The starting design is a nanobody directed at bacterial 30S ribosomal protein S23. It sits mainly through CDR2 and CDR3, which cover the target's N-terminal stretch and reach a helix near its C-terminus.

Target sequence: MKTYKELDAWQFSMFLAKKIYEITKSFPTYEQYGLSLQMQRAAVSVPSNIAEGSGRNHKKEFVQFLYHSRGSLLELETQVELSKMLDYLDEENYLEVSSLIKRTHRIINGLIFSLKNSPTTNNQQRTTAEE

Starting binder sequence: DVQLVESGGGLVQPGGSLRLSCAASGFTDNKHAMGWFRQAPGKEREFIGAIFLSVGTIYYADSEQGRFTISRDNSKNTLYLQMNSLRPEDTAVYYCAKRGREGVYSSSEEYYDYWGQGTLVTVSS

Here is the predicted structure of the unmutated complex.
Amino acid sequence: MKTYKELDAWQFSMFLAKKIYEITKSFPTYEQYGLSLQMQRAAVSVPSNIAEGSGRNHKKEFVQFLYHSRGSLLELETQVELSKMLDYLDEENYLEVSSLIKRTHRIINGLIFSLKNSPTTNNQQRTTAEE
Amino acid sequence: DVQLVESGGGLVQPGGSLRLSCAASGFTDNKHAMGWFRQAPGKEREFIGAIFLSVGTIYYADSEQGRFTISRDNSKNTLYLQMNSLRPEDTAVYYCAKRGREGVYSSSEEYYDYWGQGTLVTVSS
């Protein structure tokens, strides 16, 4: 019924992936097949697993793919921290990307929670408060 | 006091165009999505599309076939819906809505906490 493109998690993770490509363009060229590539792969994996999981017949399978998305997001977070330590990221870009990662993480957790707490047929609503 | 006020509705001929406006006031939260919905006579309310304010990305319902465009004027806190190639099937009351919290699906009405009164669009020869 609903496509994965309707998911906030997919939309934000796609935007995050775009930002990762943008910032890694300015990394040293010797990182082209190193840290830059690793970060790009991790970033793309987040929305890719969300989309793949959404195509599964069972919510339990979808949740497993979301765990993989969350794992890739944490991998990316580590690489962003390393990039900052290596002085590849200025403070502004670091704070922006870190904020996007944190928010995407909360949105993915909200989706996981939603899937685990349906289909109880009631109209209970889960809210993920930011901050 | 949070308000959303739609305007720009009216009667238009098939094939015509119309631009709807949603003036937003009474809140400073730009974190969450704003969206457009419509309700044709005798039908369920239908999602058209949403803009994610903090990141600026726009998602359109798959059914919209590229005829409608969402945009925002941040300086005026106004959301727009440009509708082109209008058909009689587009006759509906059009609503602007805003979330006050994170959602799961952009199309899920339950995550939109603020709604306008609606503006009527009639497409008829």
């Amino acid at each position: 019924m609903k496509t994965y493109k309707e998911l906030d998690a997919w939309q934000f993770s796609m935007f995050l992936a775009k930002k990762i490509y943008e910032i890694t363009k300015s990394f040293p060229t010797y990182e082209q097949y190193g840290l830059s590539l690793q970060m790009q792969r991790a970033a793309v994996s987040v929305p890719s697993n969300i989309a793949e999981g959404s195509g599964r017949n069972h919510k339990k399978e979808f949740v497993q793919f979301l765990y993989h998305s969350r794992g890739s997001l944490l991998e990316l977070e580590t690489q962003v921290e390393l990039s900052k330590m290596l002085d590849y990221l200025d403070e502004e870009n670091y704070l922006e990307v870190s904020s996007l990662i944190k928010r995407t993480h909360r949105i993915i957790n909200g989706l996981i929670f939603s899937l685990k707490n349906s289909p109880t047929t009631n109209n209970q609503q889960r809210t993920t408060a930011e901050e | 006091d949070v308000q959303l006020v739609e305007s720009g509705g009216g009667l238009v001929q098939p094939g015509g165009s119309l631009r709807l406006s949603c003036a937003a006031s009474g809140f400073t939260d730009n974190k969450h999505a704003m969206g457009w919905f419509r309700q044709a006579p005798g039908k369920e309310r239908e999602f058209i599309g949403a803009i994610f304010l903090s990141v600026g990305t726009i998602y359109y319902a798959d059914s919209e076939q590229g005829r409608f465009t969402i945009s925002r004027d941040n300086s005026k806190n106004t959301l727009y819906l440009q509708m082109n190639s209008l058909r009689p099937e587009d006759t509906a009351v059009y609503y602007c809505a805003k979330r006050g919290r994170e959602g799961v699906y952009s199309s899920s009405e339950e995550y939109y906490d603020y709604w306008g009164q609606g503006t009527l669009v009639t497409v008829s020869s």

In CDR2, binder Phe52 and Val55 lie against an aromatic patch formed by target Phe12 and Phe15. CDR3 makes main-chain hydrogen bonds with target Glu6 and Asp8, while binder Arg99 and Glu102 form salt bridges with target Asp8 and Arg103, respectively. All structures and effects on binding described here are computed, and none has been tested by experiment. Each candidate is built from and compared with the reference, the best design up to that point.

The first candidate carries Arg101Lys, at a CDR3 position where arginine rests against Thr127 in the target's tail. This variant is predicted to keep its affinity. The lysine finds no lasting partner, which suggests that the tail contact contributes little. The starting design remains the reference.

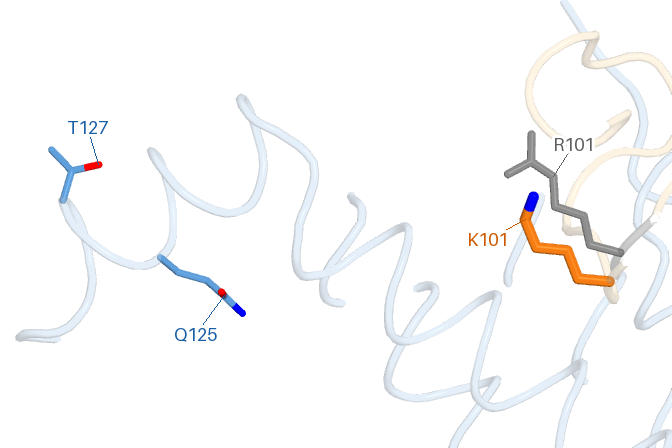
Arg101Lys beside target Gln125 and Thr127, with the old side chain in gray, the new one in orange and target residues in blue. Throughout, dashed lines are the polar contacts of just the one model drawn; the text follows the consensus of the predictions, so the two can differ.

Val55Ile adds a carbon to the CDR2 side chain that touches target Phe12 and Phe15. Given this mutation, the candidate is expected to surpass the reference in binding by a wide margin. Isoleucine meets the same rings, and probably fills the hydrophobic space beside them more completely. Elsewhere, binder Thr57 draws back from target Phe15, and binder Glu102 is no longer close to the like charge of target Asp8. This candidate becomes the reference.

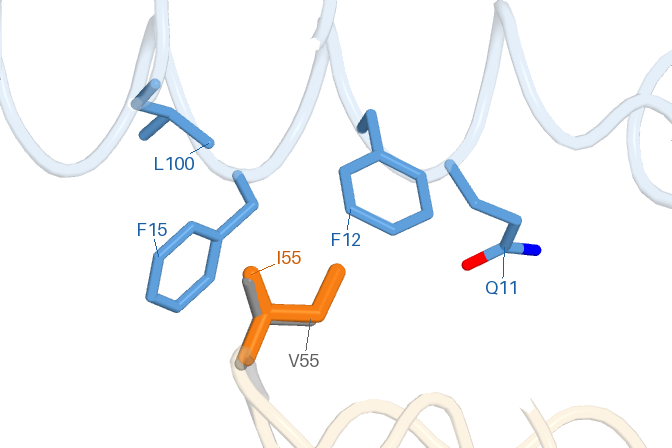
Val55Ile with target Gln11, Phe12, Phe15 and Leu100.

Glu102Asp shortens the CDR3 acid that pairs with target Arg103 and lies against both it and Ile107. Bearing this mutation, the binder is modeled to bind with about the same strength. Aspartate preserves the salt bridge and the Ile107 contact, so either length of acid appears to serve. The reference is unchanged.

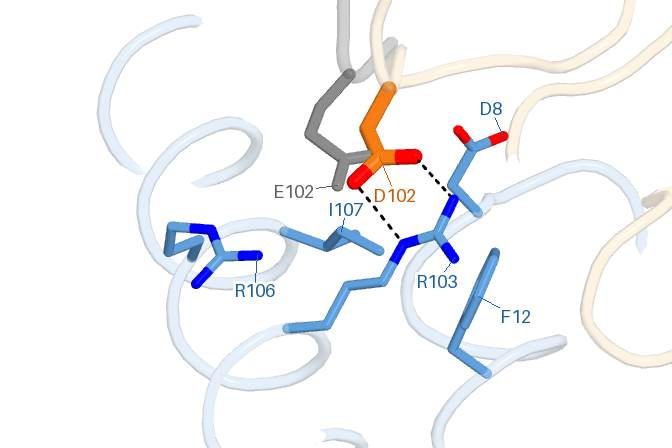
Glu102Asp with target Arg103, Arg106 and Ile107.

Ile55Arg puts a long, charged side chain where isoleucine contacts target Phe12 and Phe15. Predicted affinity is far lower than that of the reference. The candidate cannot be placed reliably on the target, so its contacts are unknown, but a guanidinium group is plausibly too large and too costly to bury at this nonpolar site. Ile55 stays.

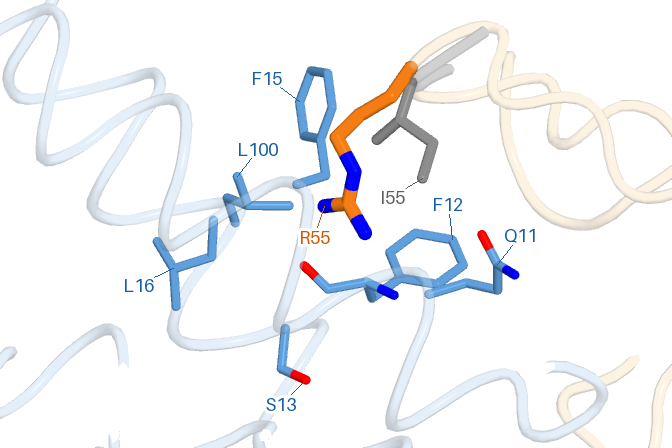
Ile55Arg laid onto the reference pose, with target Phe12, Phe15, Leu16 and Leu100.

The next candidate combines Thr57Leu in CDR2 with Ser106Arg in CDR3. The threonine only grazes target Gln11 and Phe15, and the serine shares a main-chain hydrogen bond with target Glu6. What follows is a severe impairment of computed binding. The new contacts look favorable and do not explain it: leucine meets target Phe15, while arginine keeps the main-chain bond and adds a salt bridge to target Glu6. Binder Tyr59 does lose its packing against target Lys5 and Glu6, perhaps through crowding. Neither mutation can be blamed separately, and both are dropped.

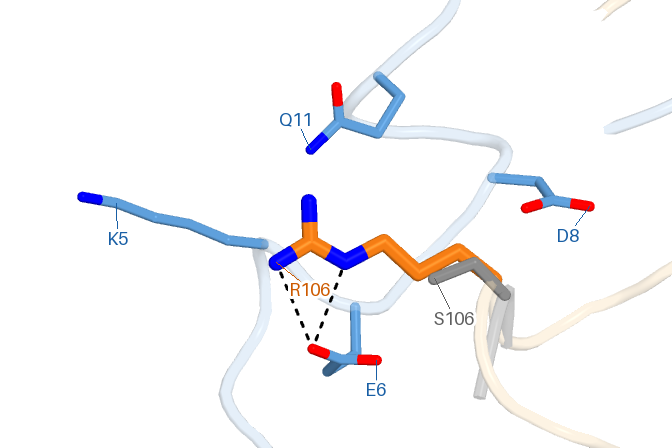
Ser106Arg with target Lys5, Glu6, Asp8 and Gln11.

Lys31Arg alters a CDR1 residue that leans on target Arg103, bonds to it through the backbone and lies near target Arg106. Applied to the reference, it is predicted to be neutral for binding. The backbone bond persists, and the new side chain sits near both target arginines. A bond that needs no particular side chain, together with an unchanged charge, may account for the tolerance. Lys31 is retained.

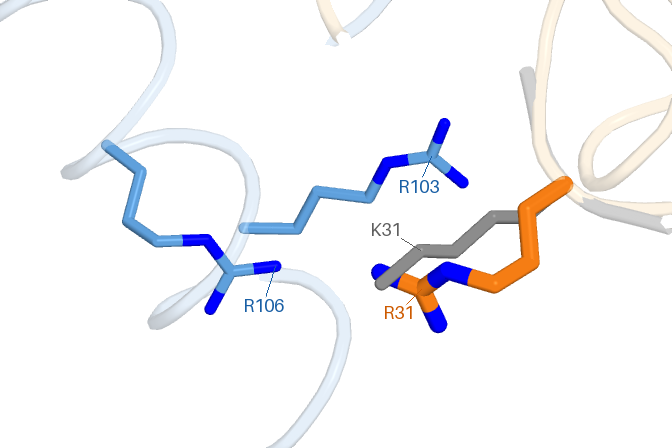
Lys31Arg with target Arg103 and Arg106.

Phe52Ile replaces the CDR2 ring that spans target Asp8, Gln11 and Phe12. The variant is predicted to lose a great deal of affinity. Isoleucine reaches only Phe12, which suggests that hydrophobicity alone is insufficient here and that the breadth of a flat ring matters. The mutation is not kept.

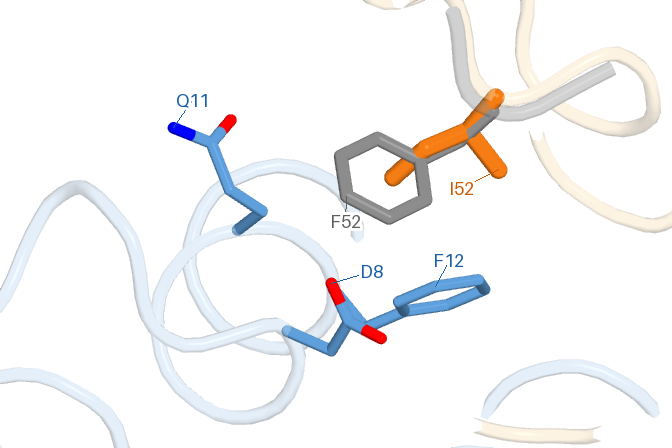
Phe52Ile with target Asp8, Gln11 and Phe12.

Tyr111Trp enlarges a CDR3 aromatic residue that just brushes target Ser114. The candidate is expected to roughly equal the reference in binding. Tryptophan makes no consistent contact with the target, as befits a position at the rim of the interface, and the reference stands.

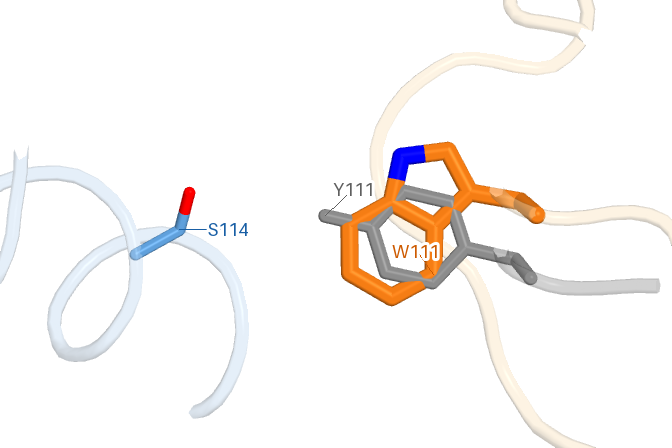
Tyr111Trp with target Ser114.

Phe52Tyr is then paired with Glu102Asp. In the reference, the phenylalanine covers target Asp8, Gln11 and Phe12, and the glutamate engages target Arg103 and Ile107. With both mutations, the binder is modeled to bind more strongly. Tyrosine retains the ring's packing and adds a hydrogen bond to target Asp8, aspartate holds the salt bridge, and binder Thr57 gains a hydrogen bond to target Gln11. Because Glu102Asp alone is neutral on the same reference, the gain most likely comes from the tyrosine hydroxyl. Both mutations pass into the new reference.

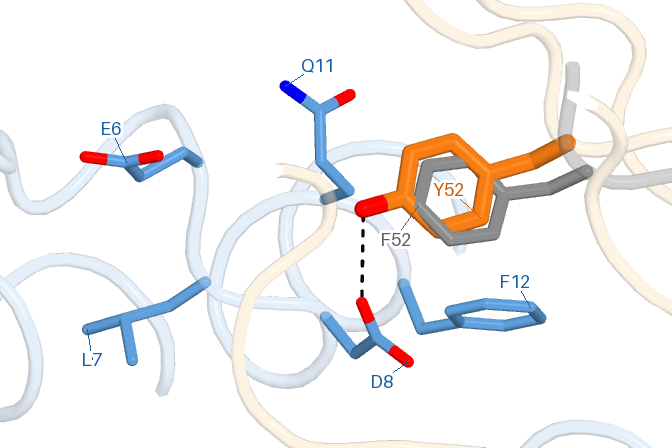
Phe52Tyr with target Asp8, Gln11 and Phe12.

Tyr52Glu and Ser108Arg together replace that ring, with its hydrogen bond to target Asp8, and a CDR3 serine in marginal contact with target Lys2. Computed affinity is much lower than the reference's. No dependable pose emerges. Glutamate would give up the aromatic packing and face the negative Asp8, while arginine would approach the positive Lys2, so either or both could be responsible. Neither is carried forward.

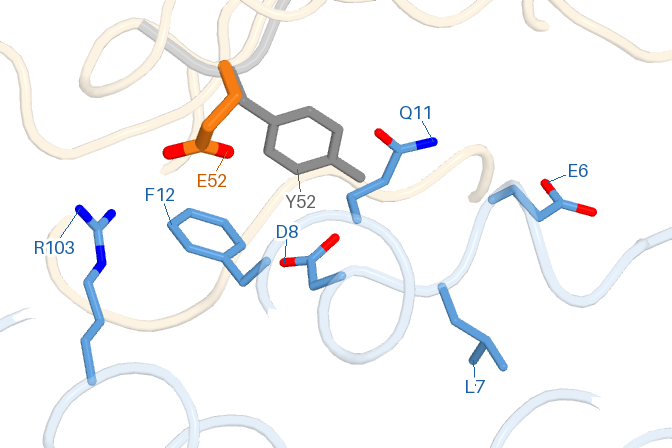
Tyr52Glu laid onto the reference pose, with target Asp8, Gln11, Phe12 and Arg103.

Tyr52Asn exchanges the ring lying over target Asp8, Gln11 and Phe12 for a small, neutral amide. The predicted consequence is impaired binding. Asparagine touches only Phe12 and makes no hydrogen bond to Asp8. As with isoleucine, the smaller side chain seems unable to span the site, and Tyr52 remains.

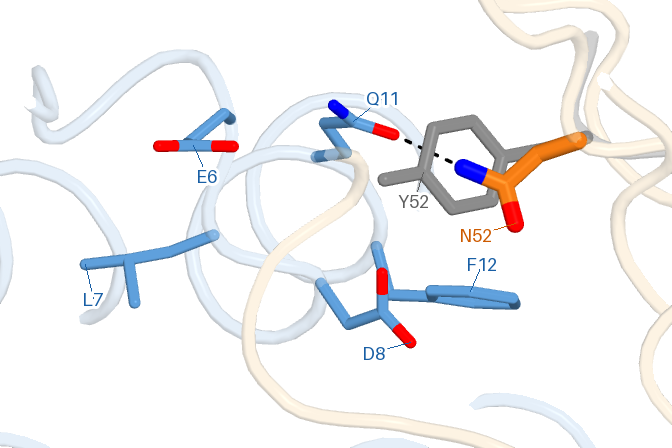
Tyr52Asn with target Asp8, Gln11 and Phe12.

Arg99Tyr changes the CDR3 residue that forms a salt bridge with target Asp8. In the model, this mutation strongly disfavors binding. Tyrosine still contacts Asp8 and donates a hydrogen bond to it, but a neutral hydroxyl is probably a poor substitute for a positive charge beside this enclosed carboxylate. Binder Asp102 also loses contact with target Ile107, and the side chain of binder Ser106 releases the backbone of target Glu6. The reference keeps Arg99.

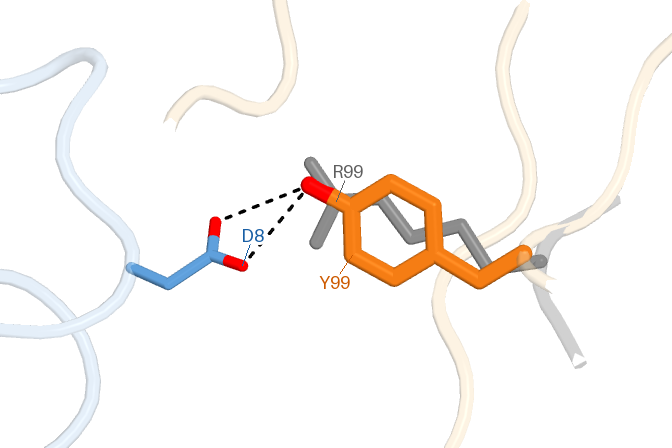
Arg99Tyr with target Asp8.

Val104Thr introduces a hydroxyl into a CDR3 residue that pairs its main chain with that of target Asp8 and rests on target Leu111. The variant is predicted to retain its affinity. Threonine preserves both interactions, presumably because its branched shape closely resembles valine's. The reference continues with Val104.

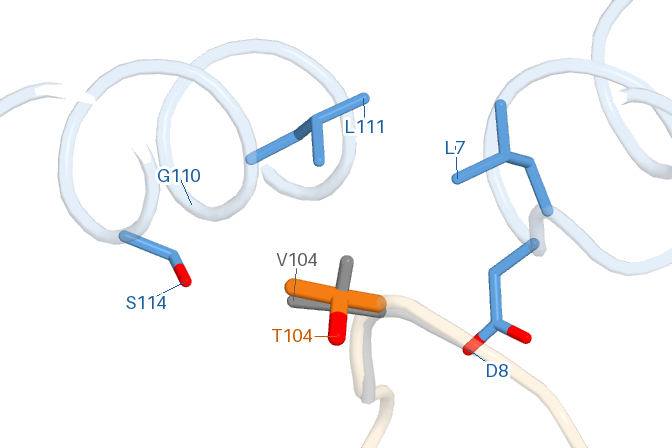
Val104Thr with target Leu7, Asp8 and Leu111.

Tyr105Leu replaces the CDR3 ring set against target Lys2, Glu6 and Leu7. This candidate is expected to fall short of the reference in binding. Leucine maintains contact with Glu6 and Leu7 but no longer reaches Lys2, so the larger aromatic surface is likely useful here. Tyr105 is kept.

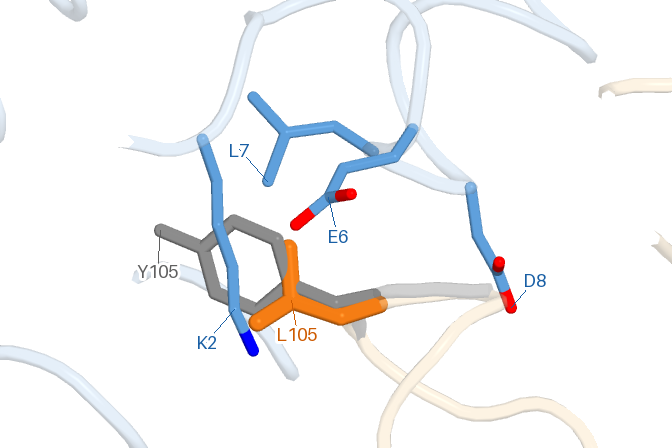
Tyr105Leu with target Lys2, Glu6 and Leu7.

Arg99Tyr returns in combination with Ser108Thr, altering both the ionic partner of target Asp8 and the serine that skims target Lys2. Carrying the pair, the binder is modeled to bind far less strongly. Tyrosine again offers Asp8 a hydrogen bond and packing in place of the salt bridge, and threonine stays as loosely engaged as serine. Binder Ser54 loses its hydrogen bond to target Arg103, although binder His32 gains one. Since Arg99Tyr alone gives a comparable outcome, it is the probable cause. Both mutations are set aside.

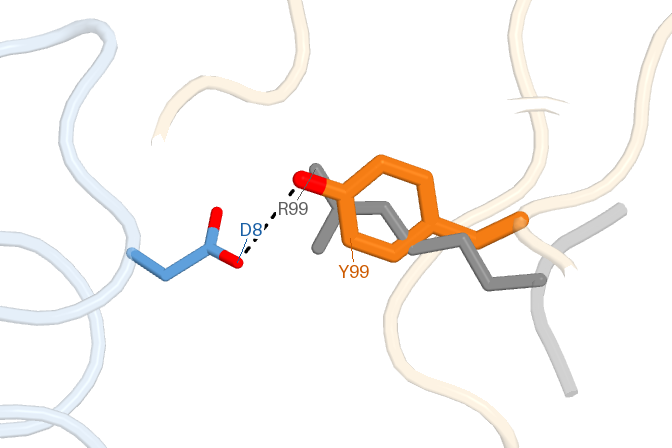
Arg99Tyr with target Asp8.

Ser106Ile alters the CDR3 serine that bonds to the backbone of target Glu6 through both its main chain and its hydroxyl. Predicted affinity is higher than that of the reference. Isoleucine keeps the main-chain bond and lays its side chain against Glu6. The added packing apparently outweighs the loss of the hydroxyl's bond and of the one between binder Thr57 and target Gln11, and a β-branched residue may also favor an extended backbone. The mutation is adopted.

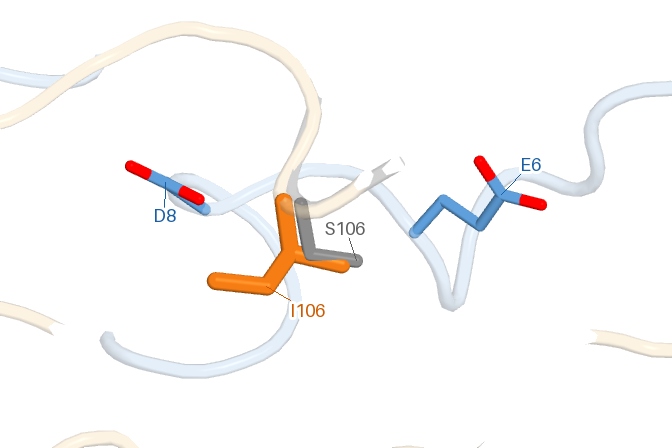
Ser106Ile with target Glu6 and Asp8.

The best design overall thus carries Phe52Tyr, Val55Ile, Glu102Asp and Ser106Ile. Its interface is modeled with confidence, and it is predicted to bind far better than the starting design.

Final binder sequence: DVQLVESGGGLVQPGGSLRLSCAASGFTDNKHAMGWFRQAPGKEREFIGAIYLSIGTIYYADSEQGRFTISRDNSKNTLYLQMNSLRPEDTAVYYCAKRGRDGVYISSEEYYDYWGQGTLVTVSS

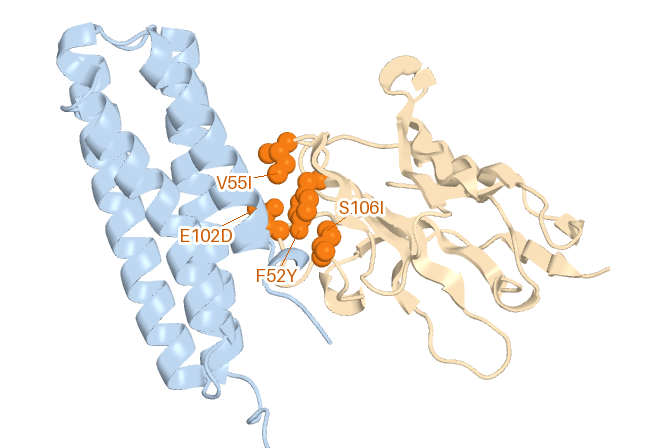
The final complex, with the target in pale blue, the binder in pale orange and side chains that differ from the start as orange spheres.

The predictions favor a binder that covers the target's Phe12 and Phe15 with well-fitted nonpolar surface and surrounds its Asp8 with complementary partners. In CDR2, this means isoleucine at position 55 and an aromatic ring at 52, preferably tyrosine, which both packs and bonds to target Asp8. In CDR3, it means a positive arginine at 99, an aromatic ring at 105, and main-chain hydrogen bonds from 104 and 106 to target Asp8 and Glu6. Valine or threonine suits binder position 104, isoleucine is preferred to serine at 106, and either acid at 102 can pair with target Arg103. Conservative changes at binder positions 31, 101 and 111 make little predicted difference. The models argue against arginine at 55, removal of the ring at 52 or 105, and replacement of the charge at 99 with tyrosine. They also disfavor leucine at 57 combined with arginine at 106, despite the extra salt bridge.